Edits to an antibody Fv directed at a bacterial DUF1905 domain-containing protein

The starting design was an antibody Fv modeled with its heavy and light chains closed around a loop of the target, a bacterial DUF1905 domain-containing protein. Every structure was computed, and every binding outcome is a prediction from the modeled interface, not a measurement.

Target: MLELGFEAEVIYWRGPAPFFYAPVPAEHAGDIRRVSKLVSYGWGMIPVTATIGGVAFYTALFPKDDTYLLPLKADVRRKSNVTVGDVISIEMKIQSARA

Starting design: VH: QVQLVQSGAEVKKPGASVKVSCKASGYTFTDYWINWMRQAPGQGLEWMGWINPYNGATTYADKFQGRVTFTLDTSISTAYMELSRLRSDDTAVYYCARDPKSPEEGRGYWGQGTLVTVSS VL: DVVMTQSPLSLPVTLGQPASISCRSSQSDDDDADYLLLHWYLQKPGQSPQLLIYLISNRGSGVPDRFSGSGSGTDFTLKISRVEAEDVGVYYCMQNTRGLLTFGQGTKLEIK

Binder residues carry H: or L: for the heavy or light chain, target residues have no prefix, and numbering is sequential along each chain.

Target W43 lay at the center, surrounded by H:D99, H:P100, H:P103, L:L37, L:H39, L:M94 and L:N96, while the CDR-H3 backbone hydrogen-bonded to that of W43 and G44. On the flanks, CDR-H2 met helical K37 and L38, L:R98 rested against Y41 and Y58, and L:Y35 covered a nonpolar patch including A60, F62 and P71.

Design 1 introduced H:P100N/L:R98P, replacing the proline beside W43 and the arginine against Y41 and Y58. Predicted affinity fell. Asparagine preserved the contacts with W43, but L:P98 did not reach Y58, and H:P103 and L:L37 slipped off W43. Poorer coverage of these aromatic rings may have been the cost.

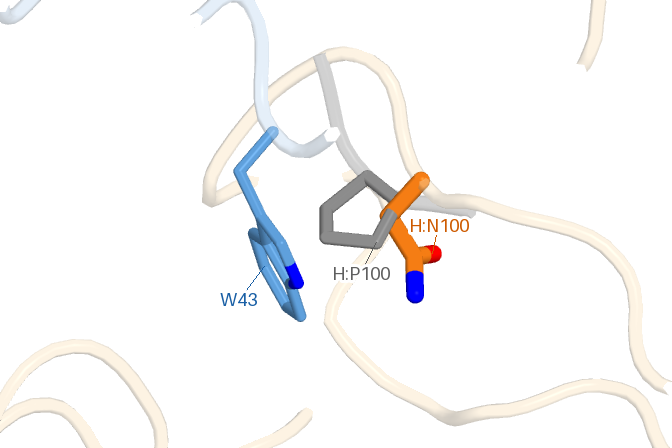
H:P100N beside target W43, with the old side chain gray, the new one orange and target residues blue. In every panel, a dashed line is a polar contact in that particular model; some don't hold up in repeat predictions, and the text doesn't count them.

Design 2 carried H:E104R/L:A33P. The glutamate had touched F62 and formed a salt bridge with K64, while the alanine had grazed K73. The ranking was essentially unchanged. In a shifted pose, arginine only brushed D65, but proline settled against F19 and P71, so loss and gain may have canceled.

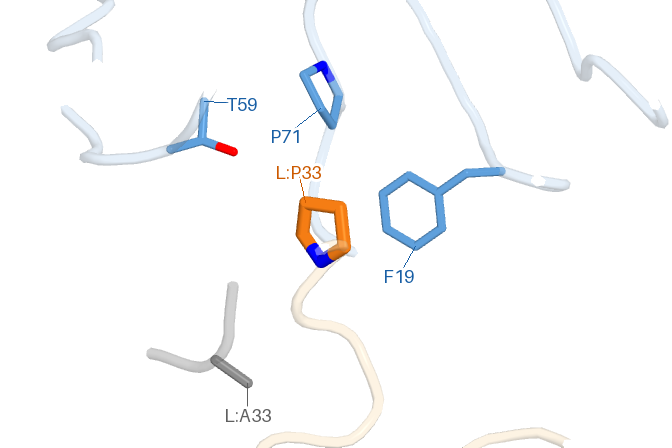
L:A33P near F19, T59 and P71, with the old binder laid onto the new pose.

In design 3, H:S102F/L:D30K replaced a serine whose backbone bonded to W43 and an aspartate with no lasting target contact. The pair was computed to be unfavorable. The pose moved, phenylalanine met R33 and the backbone bond disappeared, while lysine found no partner. The bulky ring may have pulled CDR-H3 out of register.

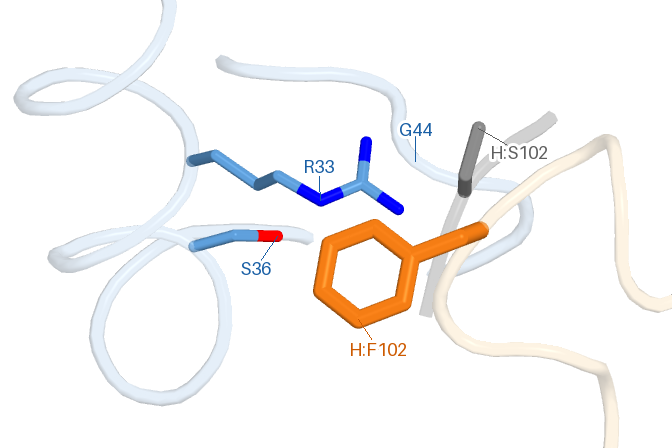
H:S102F near R33, S36 and G44, with the old binder laid onto the new pose.

Design 4 combined H:P103L/L:G99F. The proline had nestled among W43, M45, F62 and P63, and the glycine had skimmed Y41. This design ranked lower. Leucine retained only P63, phenylalanine made no stable contact, and the shifted heavy chain lost its polar bonds to K37. Compact residues probably fitted these loops better.

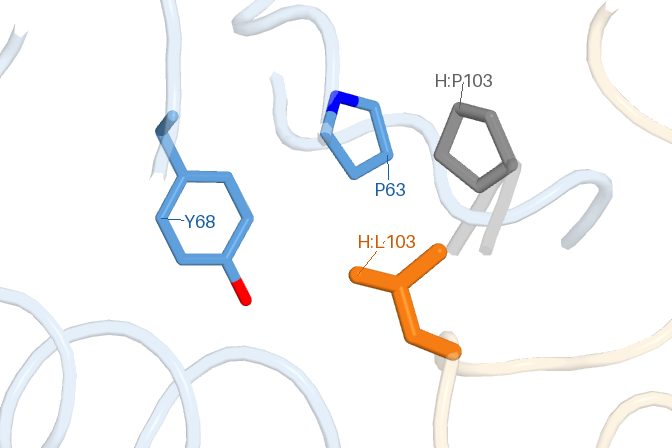
H:P103L near P63 and Y68, with the old binder laid onto the new pose.

Design 5, H:P100I/L:G99M, altered the proline bonded to W43 and the glycine near Y41. Predicted affinity fell sharply. The complex could not be modeled reliably, so no contacts were available to explain the drop.

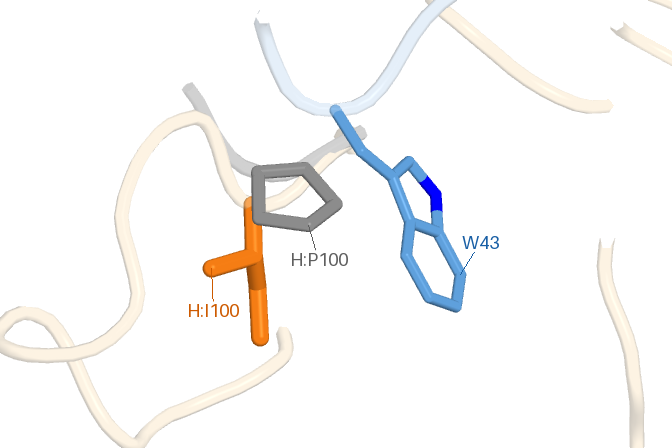
H:P100I beside W43, with the variant laid onto the earlier pose.

Design 6 made the single edit L:H39Y, at a CDR-L1 histidine lying against W43. The predicted effect was positive, and this replaced the start as the best design so far. Tyrosine also lay against W43, while H:P100 lost its backbone bond. The larger ring may have filled the space better, although the contacts did not explain the gain.

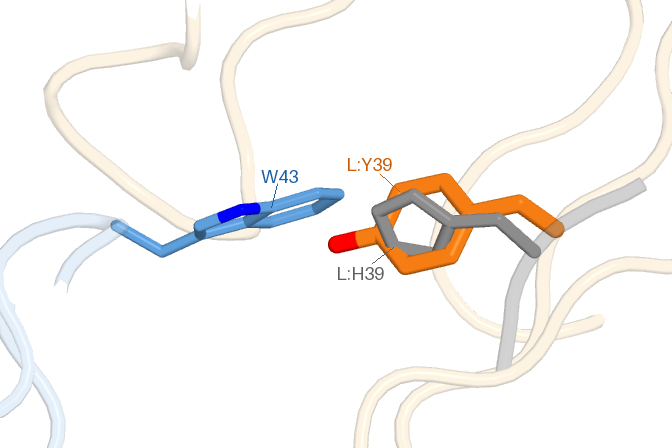
L:H39Y beside W43.

Design 7 applied L:A33P/L:Y39H, changing the alanine near K73 and reverting the tyrosine on W43. It ranked below design 6. The pose shifted, with proline against T59 and histidine hydrogen-bonded to W43, while H:D99 and H:P103 each lost a contact with that tryptophan. This rearrangement may have outweighed the new bond.

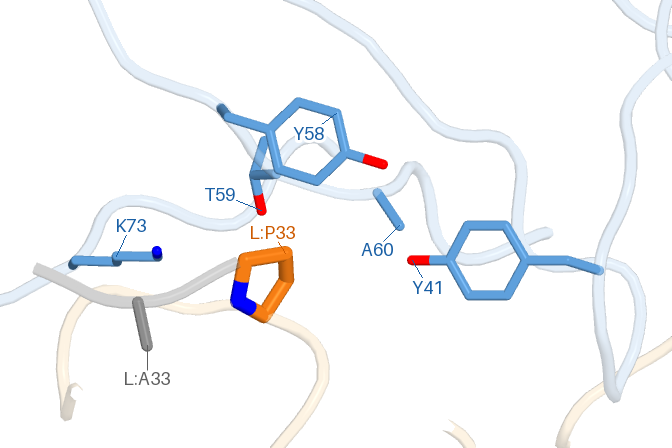
L:A33P near Y41, Y58, T59 and K73, with the old binder laid onto the new pose.

Design 8 carried L:A33P/L:D34S, replacing the same alanine and an aspartate salt-bridged to K73. Predicted affinity rose, and both edits were carried forward with L:Y39. In a new pose, proline lay against F19, F62 and P71, while serine hydrogen-bonded to T59 and the A60 backbone. A nonpolar ring followed by a small hydroxyl plausibly suited these strands, which offered both hydrophobic side chains and polar groups, but neither edit was tested alone.

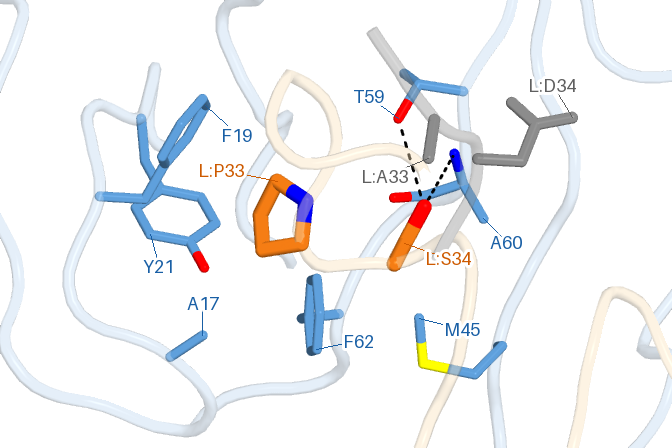
L:A33P/L:D34S near F19, T59, A60 and F62, with the old binder laid onto the new pose.

Design 9 introduced H:E104F, at a glutamate that now rested on P16. The predicted effect was neutral, and the edit was not kept. Phenylalanine spread across W13, P16, F62 and P63, but H:N55 left L38 and L:Y39 lost a hydrogen bond to W43, possibly offsetting the added packing.

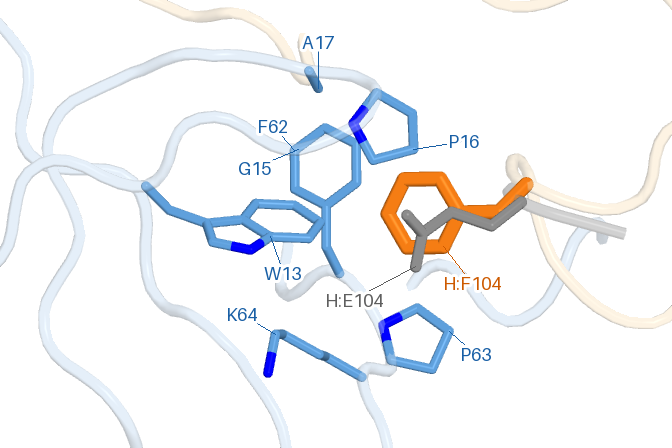
H:E104F among W13, P16, F62 and P63.

In design 10, H:D99E/L:R98Q changed an aspartate bonded to the W43 backbone and the arginine that hydrogen-bonded to Y41 and touched Y58. The pair was predicted to weaken binding. Glutamate kept the backbone bond and added packing against G42 and W43, whereas glutamine merely rested on Y41. The lost arginine contacts were a plausible cause.

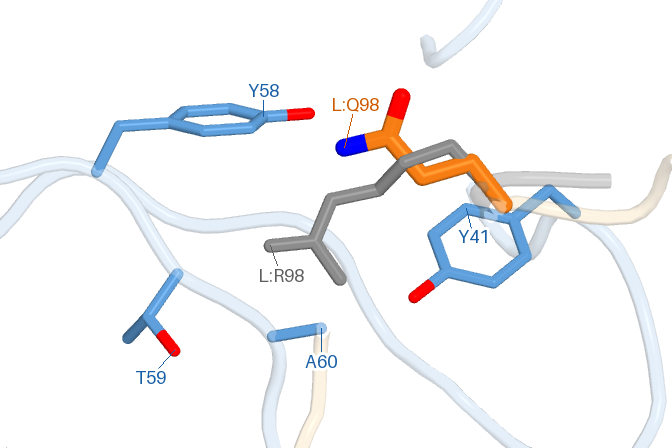
L:R98Q near Y41, Y58, T59 and A60.

Design 11 tested L:G99K alone, at the CDR-L3 glycine that skimmed Y41. It ranked far lower. Lysine leaned on Y41, but H:W50 lost contact with Y41 and G42. As phenylalanine and methionine here had also accompanied losses, this position may need glycine's small size or backbone freedom.

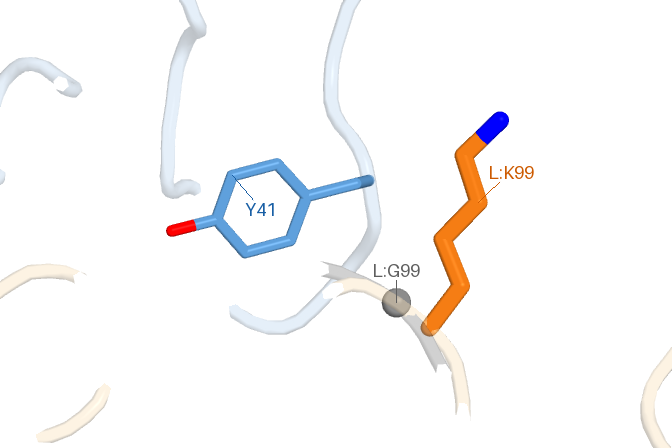
L:G99K beside Y41.

Design 12 combined L:N96D/L:R98Q. The asparagine had lightly touched Y41 and W43, and the arginine had spanned Y41 and Y58. The predicted effect was strongly negative. Aspartate bonded to the G42 backbone and glutamine to Y58, but H:P100 lost its bond to W43. Partly burying a carboxylate while removing a nearby positive charge may have cost more than the new bonds returned.

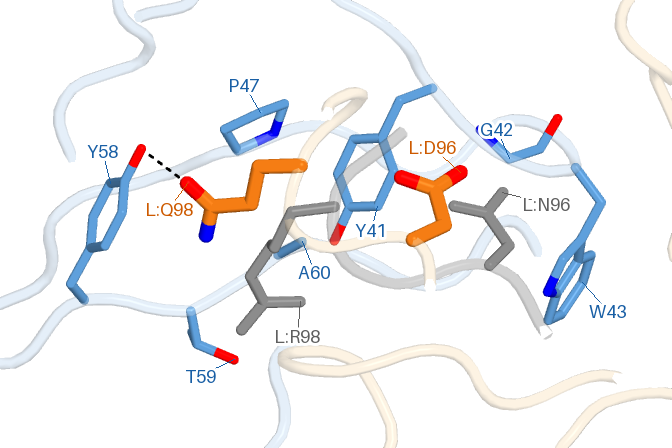
L:N96D/L:R98Q near Y41, G42, W43 and Y58.

Design 13, L:D31Q/L:S34V, replaced an aspartate against K73 and A74 and the serine bonded to T59 and A60. It was computed to be unfavorable. Glutamine made only glancing contacts. Valine touched M45, A60 and P71 and bonded to Y41 through its backbone, but lacked serine's hydroxyl. Nonpolar packing apparently did not make up for the lost polar anchors.

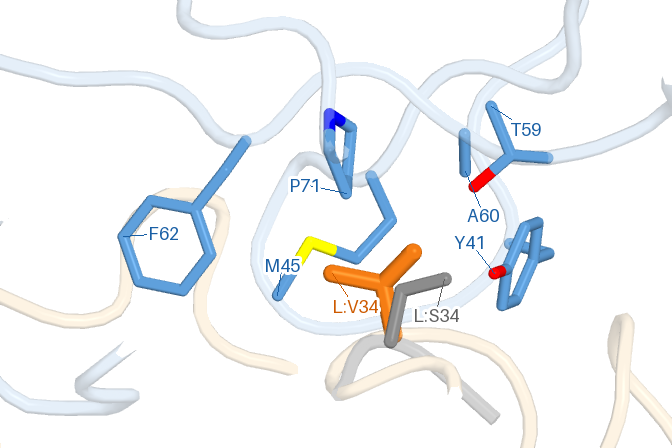
L:S34V among Y41, M45, T59, A60 and P71.

Design 14 carried H:E104L/L:S34L, at the glutamate on P16 and the same hydrogen-bonding serine. Predicted affinity fell. H:L104 reached W13, P16 and F62, but L:L34 touched only A60, and L:D32 lost its bonds to T59 and K73. As with valine, a larger nonpolar residue at L:34 seemed to disturb the polar network of CDR-L1.

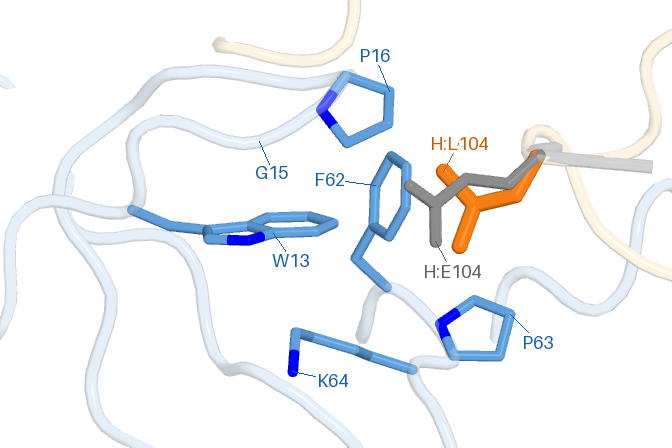
H:E104L near W13, P16 and F62.

In design 15, L:L37F/L:R98G replaced a leucine against W43 and M45 and the arginine on Y41 and Y58. The pair was predicted to weaken binding greatly. Phenylalanine added F62 in a shifted pose, but glycine scarcely reached Y41, and H:W50 also left that ring. Uncovering the two target tyrosines probably contributed.

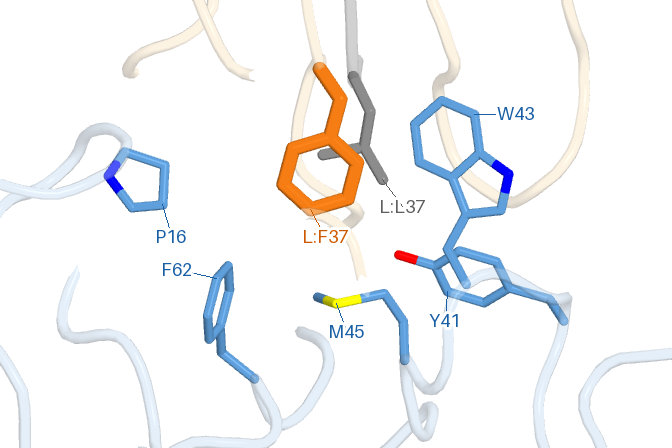
L:L37F near W43, M45 and F62.

Design 16 introduced H:N55D/L:Y39L, where asparagine had touched L38 and tyrosine had packed and hydrogen-bonded with W43. Predicted affinity held about level, leaving design 8 the best design so far. Both new residues kept their packing partners, suggesting that an aromatic ring at L:39 was dispensable, although new polar contacts elsewhere may have compensated.

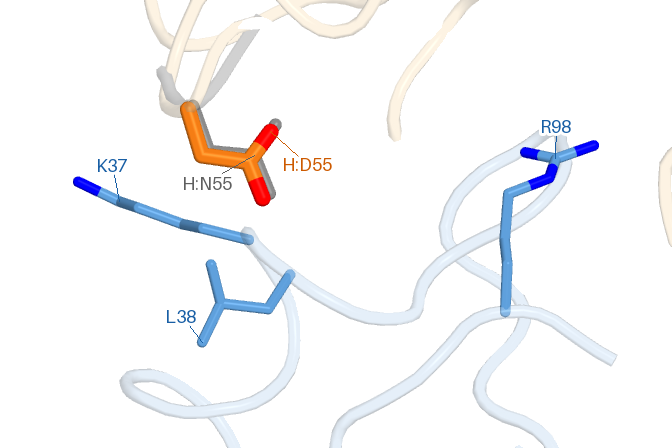
H:N55D near target K37, L38 and R98.

Design 17 paired H:D99E/L:Y39H, changing the aspartate bonded to the backbone of W43 and the tyrosine bonded to its side chain. It ranked higher and became the best design so far. Glutamate lay against G42, and both new residues hydrogen-bonded to W43. Each edit had earlier appeared in a lower-ranked pair, so the longer acid and smaller ring may have complemented each other around the tryptophan.

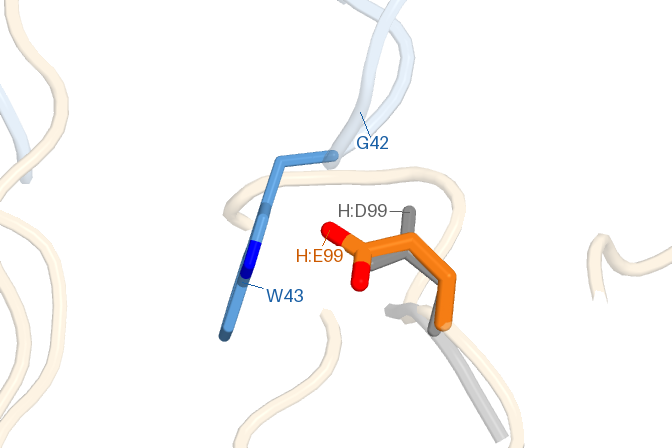
H:D99E beside G42 and W43.

Design 18 made the edit H:K101D, at a lysine whose backbone bonded to that of G44. It was computed to be highly unfavorable. No dependable pose emerged, leaving the cause uncertain, although another negative charge between H:E99 and H:E104 might have disturbed CDR-H3.

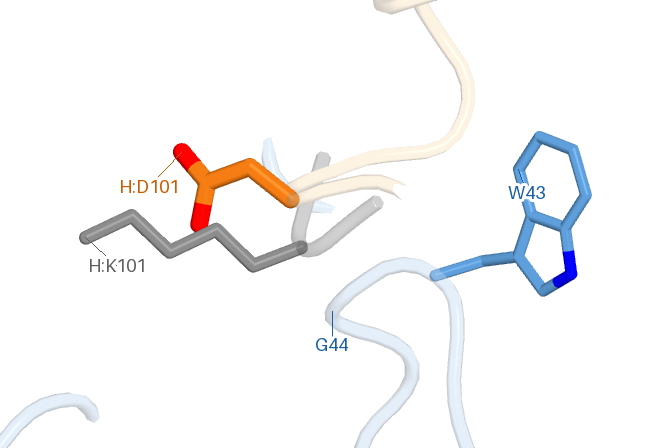
H:K101D near W43 and G44.

The best design overall was design 17, which differed from the start by H:D99E/L:A33P/L:D34S. It ranked far above the starting design, and its interface was modeled with confidence.

Final design: VH: QVQLVQSGAEVKKPGASVKVSCKASGYTFTDYWINWMRQAPGQGLEWMGWINPYNGATTYADKFQGRVTFTLDTSISTAYMELSRLRSDDTAVYYCAREPKSPEEGRGYWGQGTLVTVSS VL: DVVMTQSPLSLPVTLGQPASISCRSSQSDDDDPSYLLLHWYLQKPGQSPQLLIYLISNRGSGVPDRFSGSGSGTDFTLKISRVEAEDVGVYYCMQNTRGLLTFGQGTKLEIK

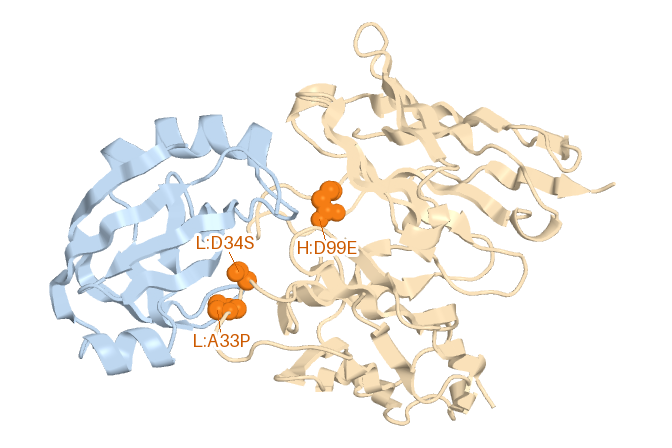
The final complex, with the target pale blue, the binder pale orange and side chains that differ from the start as orange spheres.

Taken together, the predictions favored a binder that held W43 by both backbone and side chain. H:P100, H:K101 and H:S102 supplied backbone bonds to W43 and G44, while glutamate at H:99 together with histidine at L:39 engaged the indole. On the target's strands, they favored proline at L:33 against F19, F62 and P71, paired with a small hydroxyl at L:34 for T59 and A60. Arginine at L:98 covered Y41 and Y58, acidic L:D31 and L:D32 met K73, and CDR-H2 rested on K37 and L38.

The predictions argued most directly against lysine in place of L:G99 and aspartate in place of H:K101. Paired edits also cautioned against shortening L:R98, placing larger nonpolar residues at L:34, or replacing H:P100, H:S102 or H:P103. Extra hydrophobic contact at H:104 brought no predicted gain, so the favored designs relied on compact loop residues and well-placed hydrogen bonds more than on added bulk.